The target is a MarR family winged helix-turn-helix transcriptional regulator from Bacteroidota.

Target sequence: MDPLDLTHTQFVLLCALAWLSRESDRVTQVDIANQGNADRMMVSKVLRTLEEKKFITRHEHPTDTRAKTIKLTPDGEMVLQKAIICVETVDLDFFNKLGTDLTTFNSTMAALIEQNTKEI

Starting binder: MSALERFLVILRAMIRHYRAKADELGNDPDPDYRQHLADLSRWEREVDGYIDEVRTTPLSPAEEAAIARDGLAIMFNMRAGYAVLALKQ

Co-folded model of the target and the binder:
């Protein structure tokens, strides 16, 4: 099996881990499951595969012995970076043809989300 | 045209663009490739439905935000699915 070969679920969970890691150095598999609204048993299996591929490491949680913290390895960060570049290439091609810059599109999405939070 | 409708129209065009890019990769025997093409078809139909709903139905701000969040999820999953297939090349 090719160690660089990712499934969609594996990629989604790597993205979730990367996102959560921006705000915490103690990301758990429960956190990843909640972020992805995914079954905890499925997440556990996928994380084992990602660890076998050396894209993540698992460590003892400092305060909860039933939990492990999950961290990206340099190889995991590299495969995410390659994926992001693939997407950015396609997106730039699309928006160049459309004549609307990607930043403007992203700002429109942020404004829609912000409008909803004002109700609360 | 509302900001939500503008987003959805662009998203539909993005889905069609990503379909063309997936076709260029070409890997019909791969079950992941076939699943991604099926997902693209489903996402396009869902976004078509949202565009029609936004155009024909008075929507609350909460309903509009729910559609926007689903559109963002579609956009993320579309990009993720493509990236996974492209990295196999």
């Amino acid at each position: 099996m090719d160690p660089l070969d990712l499934t969609h679920t594996q990629f989604v969970l790597l993205c979730a881990l990367a996102w959560l890691s921006r705000e915490s150095d103690r990301v758990t598999q429960v956190d990843i499951a909640n972020q992805g609204n995914a079954d905890r048993m499925m997440v556990s299996k996928v994380l084992r595969t990602l660890e076998e591929k050396k894209f993540i490491t698992r460590h003892e949680h400092p305060t909860d012995t039933r939990a492990k913290t999950i961290k990206l390895t340099p190889d995991g960060e590299m495969v995410l970076q390659k994926a992001i570049i693939c997407v950015e290439t396609v997106d730039l091609d699309f928006f160049n043809k459309l004549g609307t810059d990607l930043t403007t599109f992203n700002s429109t999405m942020a404004a829609l989300i912000e409008q909803n939070t004002k109700e609360i | 045209m509302s900001a939500l409708e503008r987003f959805l129209v662009i998203l539909r065009a993005m889905i069609r663009h990503y379909r063309a890019k997936a076709d260029e990769l070409g890997n019909d025997p791969d079950p992941d490739y076939r699943q991604h093409l099926a997902d693209l078809s489903r996402w396009e139909r869902e976004v078509d439905g949202y565009i029609d709903e936004v155009r024909t139905t008075p929507l609350s701000p909460a309903e509009e935000a729910a559609i926007a969040r689903d559109g963002l999820a579609i956009m993320f999953n579309m990009r993720a699915g493509y990236a996974v297939l492209a990295l196999k090349q």

All structures here, and all verdicts on whether binding rises, falls or holds, are computed rather than measured.

What would you expect from I10Y+A13L+H17Q+F76W, applied to the starting binder, our first template? In its first helix, I10 touches target F94, F95 and F105, A13 meets F94, and H17 hydrogen-bonds to D93 and the V90 backbone. In its third, F76 rests on target V12 and C15.

Expect weaker binding, according to the prediction. L13 still meets F94, but Y10 keeps only F105, Q17 trades the V90 bond for one to target K97, and W76 just grazes H8. The larger rings may fit these hydrophobic sites poorly.

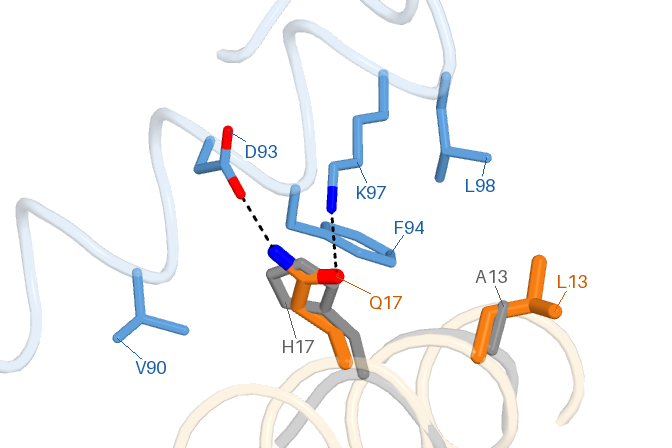
H17Q and A13L near target V90, D93, F94 and K97, with old side chains gray, new ones orange and target residues blue. Only one of the repeated predictions is pictured each time, with dashes for its possible hydrogen bonds; the text counts only contacts that most of the models share.

Is I10L+P61H+G81F+A83Y expected to increase affinity? Binder I10 sits among the target's phenylalanines, P61 touches target E119, G81 brushes H8, and binder A83 faces the target's own A83.

No; a large decrease is expected, and the binder cannot be placed reliably. Aromatic rings replacing tiny residues at 81 and 83 may hold the third helix off the target, though this step isolates no swap.

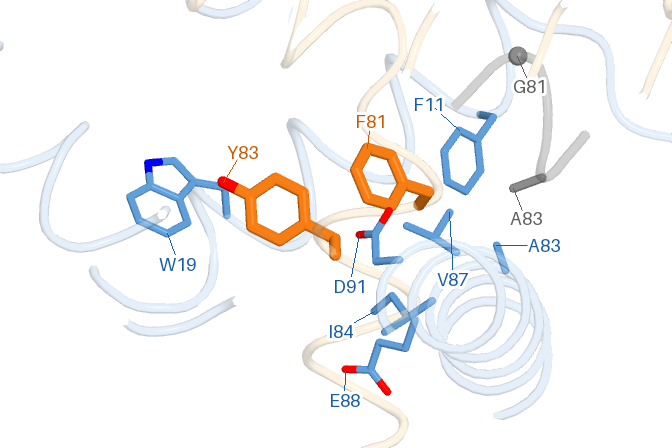
A83Y and G81F overlaid on the template's pose, near target F11, W19, A83 and V87.

Tighter or looser binding after A80R+Y82K? Both lie in the binder's third helix, A80 against target F11 and Y82 against target V90.

Much looser, the prediction says, with no dependable bound structure. Long, charged side chains are probably poor partners for these nonpolar surfaces.

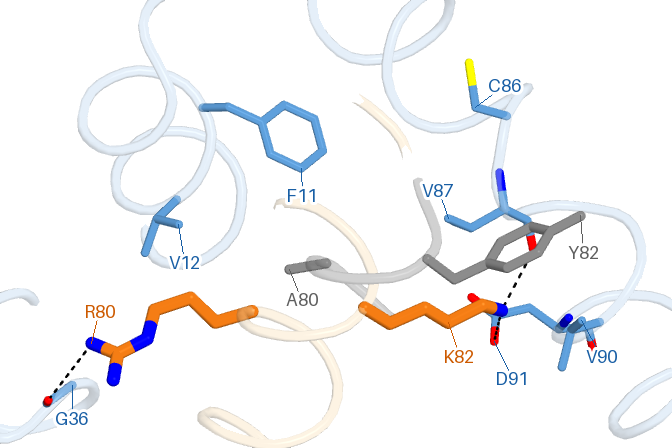
A80R and Y82K near target F11, V12, V87 and V90.

What does A13Y+M14L+F76G+R79L do to the strength of the complex? Binder A13 touches target F94, M14 nestles among F94, F95 and F105, and F76 covers V12 and C15. Binder R79 lies along target V87 and forms a salt bridge with D91.

It is predicted to weaken it greatly, leaving the binding mode uncertain. Leucine cannot make that salt bridge, and glycine both removes a side chain and destabilizes helices, so several causes are plausible.

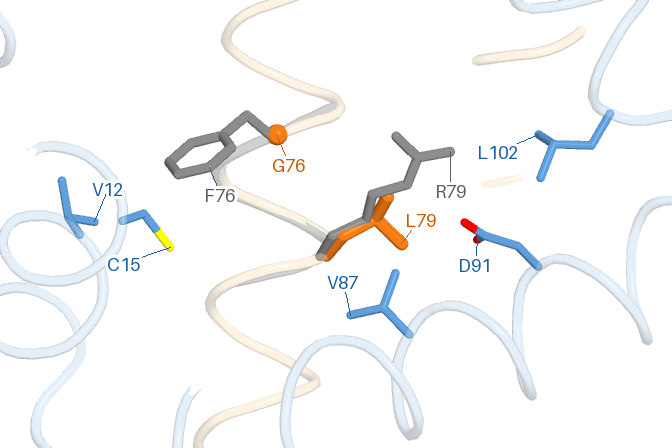
R79L and F76G overlaid on the template's pose, near target V12, C15, V87 and D91.

What would you expect from A65L+A68L? These alanines sit early in the binder's third helix, touching target N116 and L112 respectively.

Expect stronger binding in the model, and this design becomes the template. L65 keeps N116 and reaches target I120, while L68 keeps L112 and adds I113. The leucines probably fill spare room along the target's last helix, outweighing the contacts lost between binder L4 and target L112 and between binder L72 and target M109.

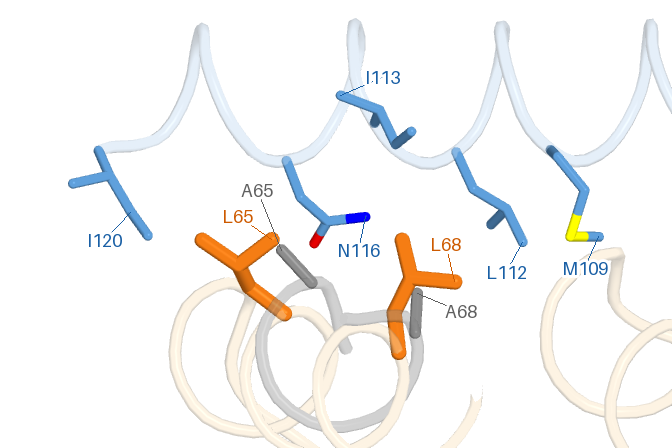
A65L and A68L near target L112, I113, N116 and I120.

Is A3V+Y18M+P61L+F76M expected to increase affinity? Binder A3 touches target L112, Y18 leans on V90 and hydrogen-bonds to D91, P61 skims N116, and F76 rests on V12 and C15.

No; a steep decrease is expected, with no trustworthy placement of the binder. Methionine lacks the hydroxyl that tyrosine offers target D91, which may matter, as may the loss of the ring at 76.

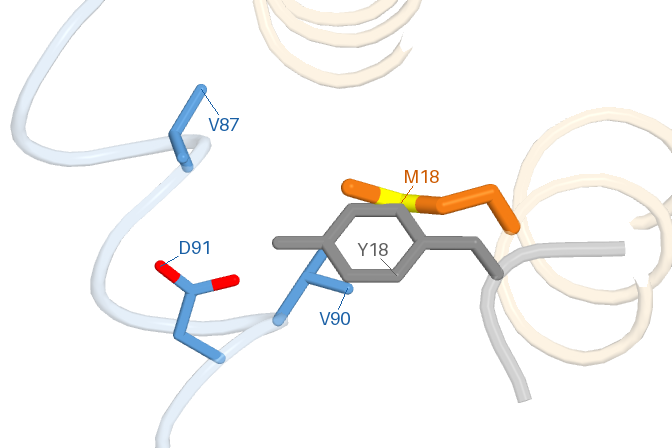
Y18M near target V87, V90 and D91.

Tighter or looser after A3F+H17F? Binder A3 meets target L112, while H17 lies against D93 and F94 and hydrogen-bonds to D93 and the V90 backbone.

Looser, as modelled. F3 adds target T108, and F17 spreads over V90, D93, F94 and K97, but the hydrogen bonds vanish and binder I10 slips off F94. Broader nonpolar contact seemingly does not replace histidine's polar interactions.

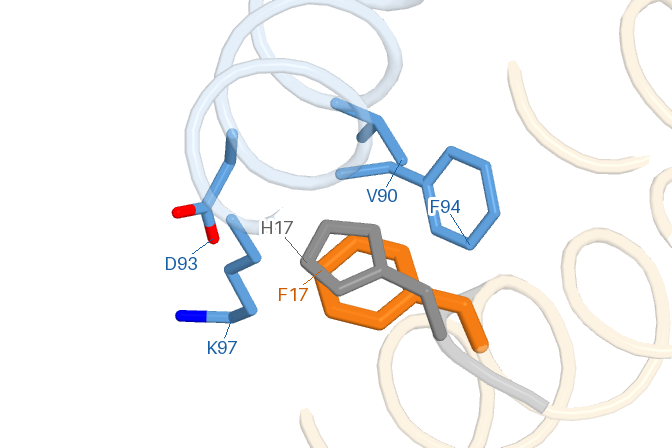
H17F near target V90, D93, F94 and K97.

What does A3Y+H17V do to the complex? Again, binder A3 starts against target L112, and H17 is bonded to target V90 and D93.

It weakens it sharply in the prediction. Y3 touches target T108, A111 and L112, but V17 retains only F94, and binder F7 and M75 both lose F105. Valine offers neither hydrogen bonds nor a ring's reach, which may explain the deeper drop, although position 3 differs too.

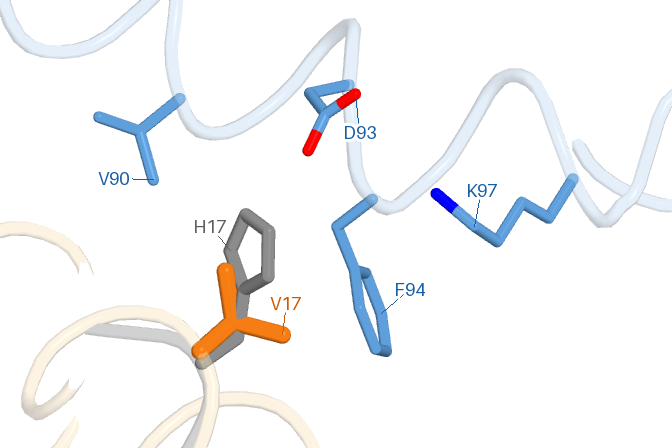
H17V near target V90, D93, F94 and K97.

What would you expect from Y18Q+F76L? Binder Y18 contacts target V90 and bonds to D91, and F76 covers target V12 and C15.

Expect far weaker predicted binding, with no convincing bound arrangement. Glutamine can form hydrogen bonds but lacks tyrosine's length and flat face, and leucine may fall short of the surface that phenylalanine reaches.

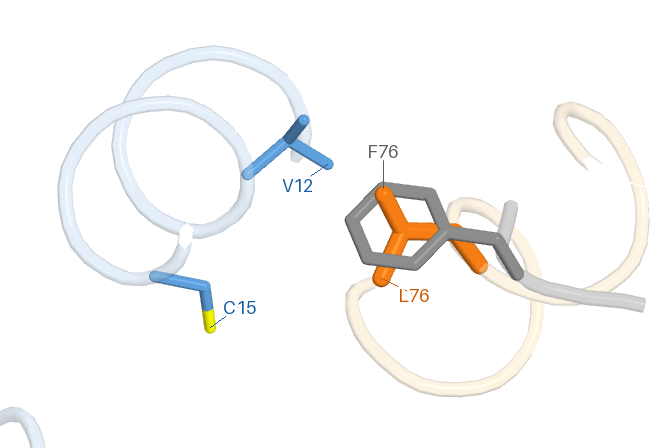
F76L near target V12 and C15.

Is A3R+F76L expected to increase affinity? Binder A3 touches target L112, and F76 lies on the target's V12 and C15.

No; a decrease is expected. R3 stays on L112, while L76 has no consistent partner. The complex still takes shape despite F76L, which suggests that losing Y18 contributed to the larger drop in the previous step.

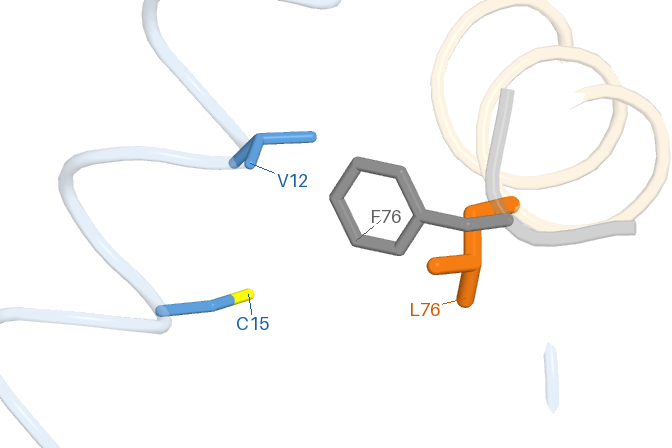
F76L beside target V12 and C15.

Tighter or looser after F7L+A80S? In the template, F7 in the first helix meets target F105 and M109, and A80 in the third touches target H8 and F11.

Tighter, by prediction, and both swaps enter the template. L7 keeps the old partners and adds target T108 and L112. S80 stays against F11 and hydrogen-bonds to H8, so serine seems to supply a polar group while remaining small enough to fit. Either swap could account for the gain.

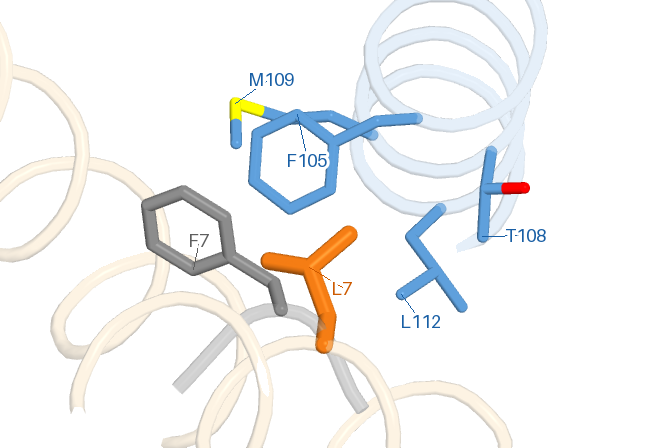
F7L near target F105, T108, M109 and L112.

What does L4F+R79K do to the complex? Binder L4 only brushes target L112, while R79 lies on V87 and pairs with D91.

Nothing notable is predicted, so the template stays. F4 finds no lasting partner, and K79 preserves both the V87 contact and the salt bridge. Either long, positive side chain appears able to serve here.

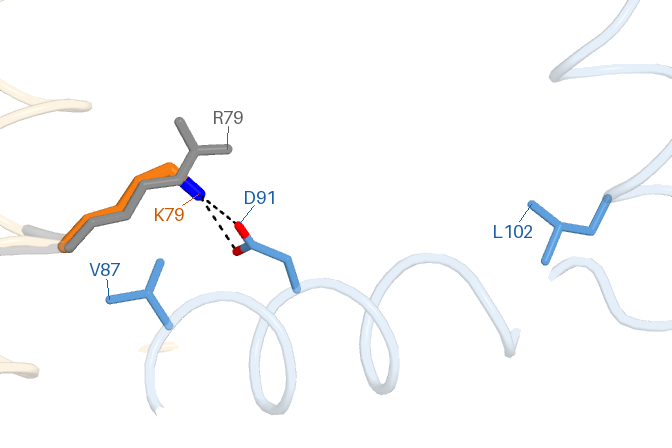
R79K near target V87, D91 and L102.

What would you expect from A3K+D23E+L72M+M75I? Binder A3 touches target L112, and D23 makes no regular contact. In the third helix, L72 meets target M109 and I113, and M75 meets F105.

Expect stronger computed binding, and all four swaps join the template. K3 and M72 keep the same partners, and E23 stays clear of the target. I75 adds M109 to F105, and binder Y82 picks up target C86. A closer hydrophobic fit may help, but these modest contact changes do not single out a cause.

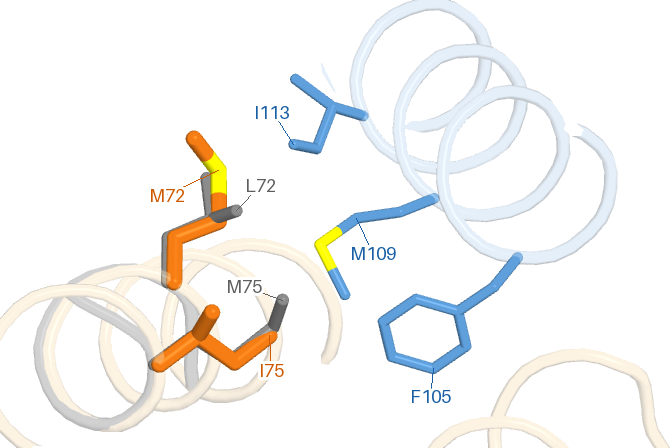
L72M and M75I near target F105, M109 and I113.

Is L4I+M14Q+K21G+K88R expected to increase affinity? Binder L4 grazes target L112, and M14 sits among F94, F95 and F105. K21 touches target V90 and forms a salt bridge with D93, and K88 forms another with D5.

No; a major decrease is expected, and the binder's position becomes uncertain. Likely contributors are a polar amide in the phenylalanine cluster and a glycine that gives up the D93 salt bridge.

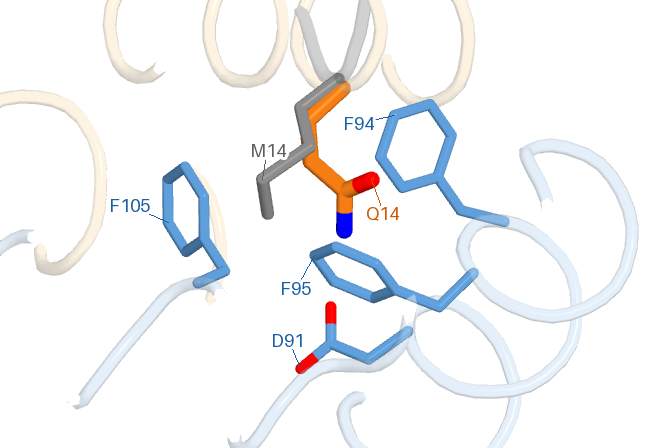
M14Q overlaid on the template's pose, near target D91, F94, F95 and F105.

Tighter or looser after I10R+I75R? Binder I10 touches target F94, L98 and F105, while I75 meets F105 and M109 from the third helix.

Far looser, as computed. R10 keeps only F105. R75 keeps F105 and hydrogen-bonds to target N106 but loses M109, and farther along, binder S80 leaves H8 and F11. Burying charges in this oily patch probably costs more than the new bond returns.

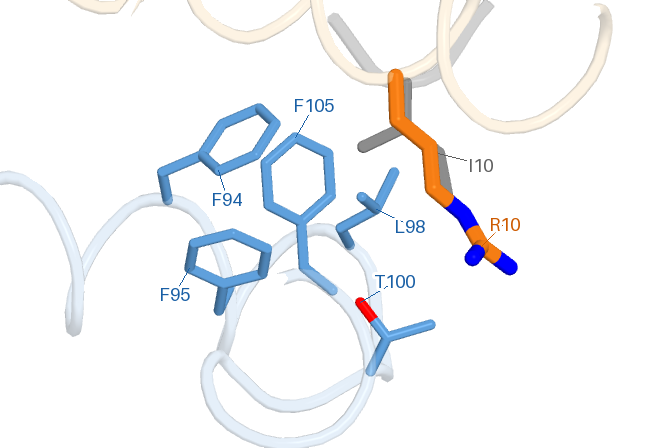
I10R near target F94, F95, L98 and F105.

What does K3F+L7S+K21F+L87V do to the complex? Binder K3 touches target L112, L7 covers F105, T108 and M109, and K21 meets V90 and pairs with D93. Near the binder's end, L87 rests on target V79, K82 and A83.

It is predicted to weaken it. F3 adds T108, but S7 only skims its neighbors, and F21 touches V90 and D93 without a salt bridge. V87 of the binder gains a backbone hydrogen bond to target K82 yet loses V79. The shorter side chains and missing charge plausibly outweigh the additions.

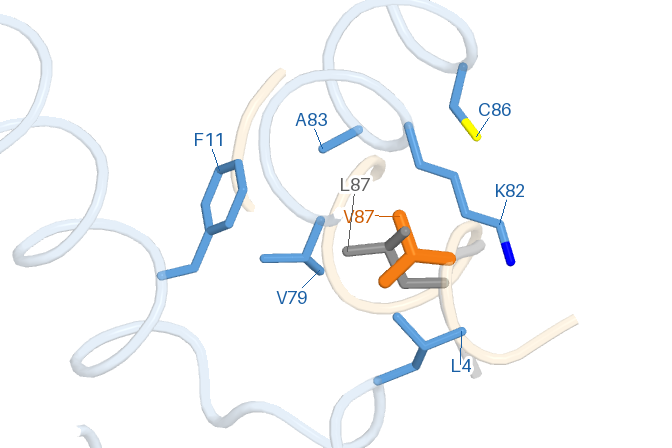
L87V near target F11, V79, K82 and A83.

What would you expect from L7F+W43F? Binder L7 touches target F105, T108 and M109, while W43, in the second helix, has no stable target contact.

Expect roughly unchanged binding in the model, so the template stands. F7 keeps F105 and M109 but not T108, and F43 remains off the interface. Position 7 seems to accept either hydrophobic residue, hinting that A80S mattered in the earlier gain, though it is never tried alone.

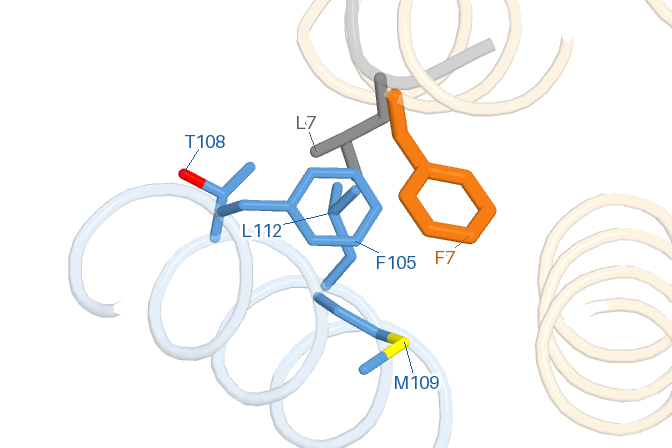
L7F near target F105, T108, M109 and L112.

Which design is best overall? The one carrying A3K+F7L+D23E+A65L+A68L+L72M+M75I+A80S, which is predicted to bind far better than the starting binder and has a confidently modelled interface.

Final binder: MSKLERLLVILRAMIRHYRAKAEELGNDPDPDYRQHLADLSRWEREVDGYIDEVRTTPLSPAEELAILRDGMAIIFNMRSGYAVLALKQ

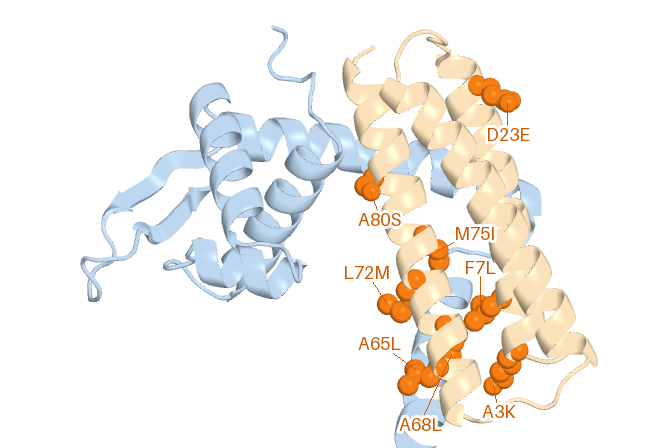
The whole final complex, with the target pale blue, the binder pale orange and side chains that differ from the start as orange spheres.

What does this target want from a binder? The predictions favor a long hydrophobic face built from the first and third helices, though most swaps come in groups and individual roles are inferred. Binder I10 and M14 suit the target's F94, F95 and F105 cluster, helped by leucine or phenylalanine at 7 and isoleucine at 75. Binder L65, L68 and M72 cover the stretch from target M109 to I113. At the other end, F76 meets target V12, Y82 covers C86 and V90, and L87 reaches V79, K82 and A83.

The predictions also favor well-placed polar groups: binder H17 for target D93 and the V90 backbone, Y18 and arginine or lysine at 79 for D91, K21 for D93, and K88 for D5. Binder positions 80, 81 and 83 appear best kept small, with serine at 80 bonding to target H8. They argue against charged or polar residues in the phenylalanine cluster, replacing F76 or Y18, and trading the hydrogen bonds of H17 for nonpolar contact.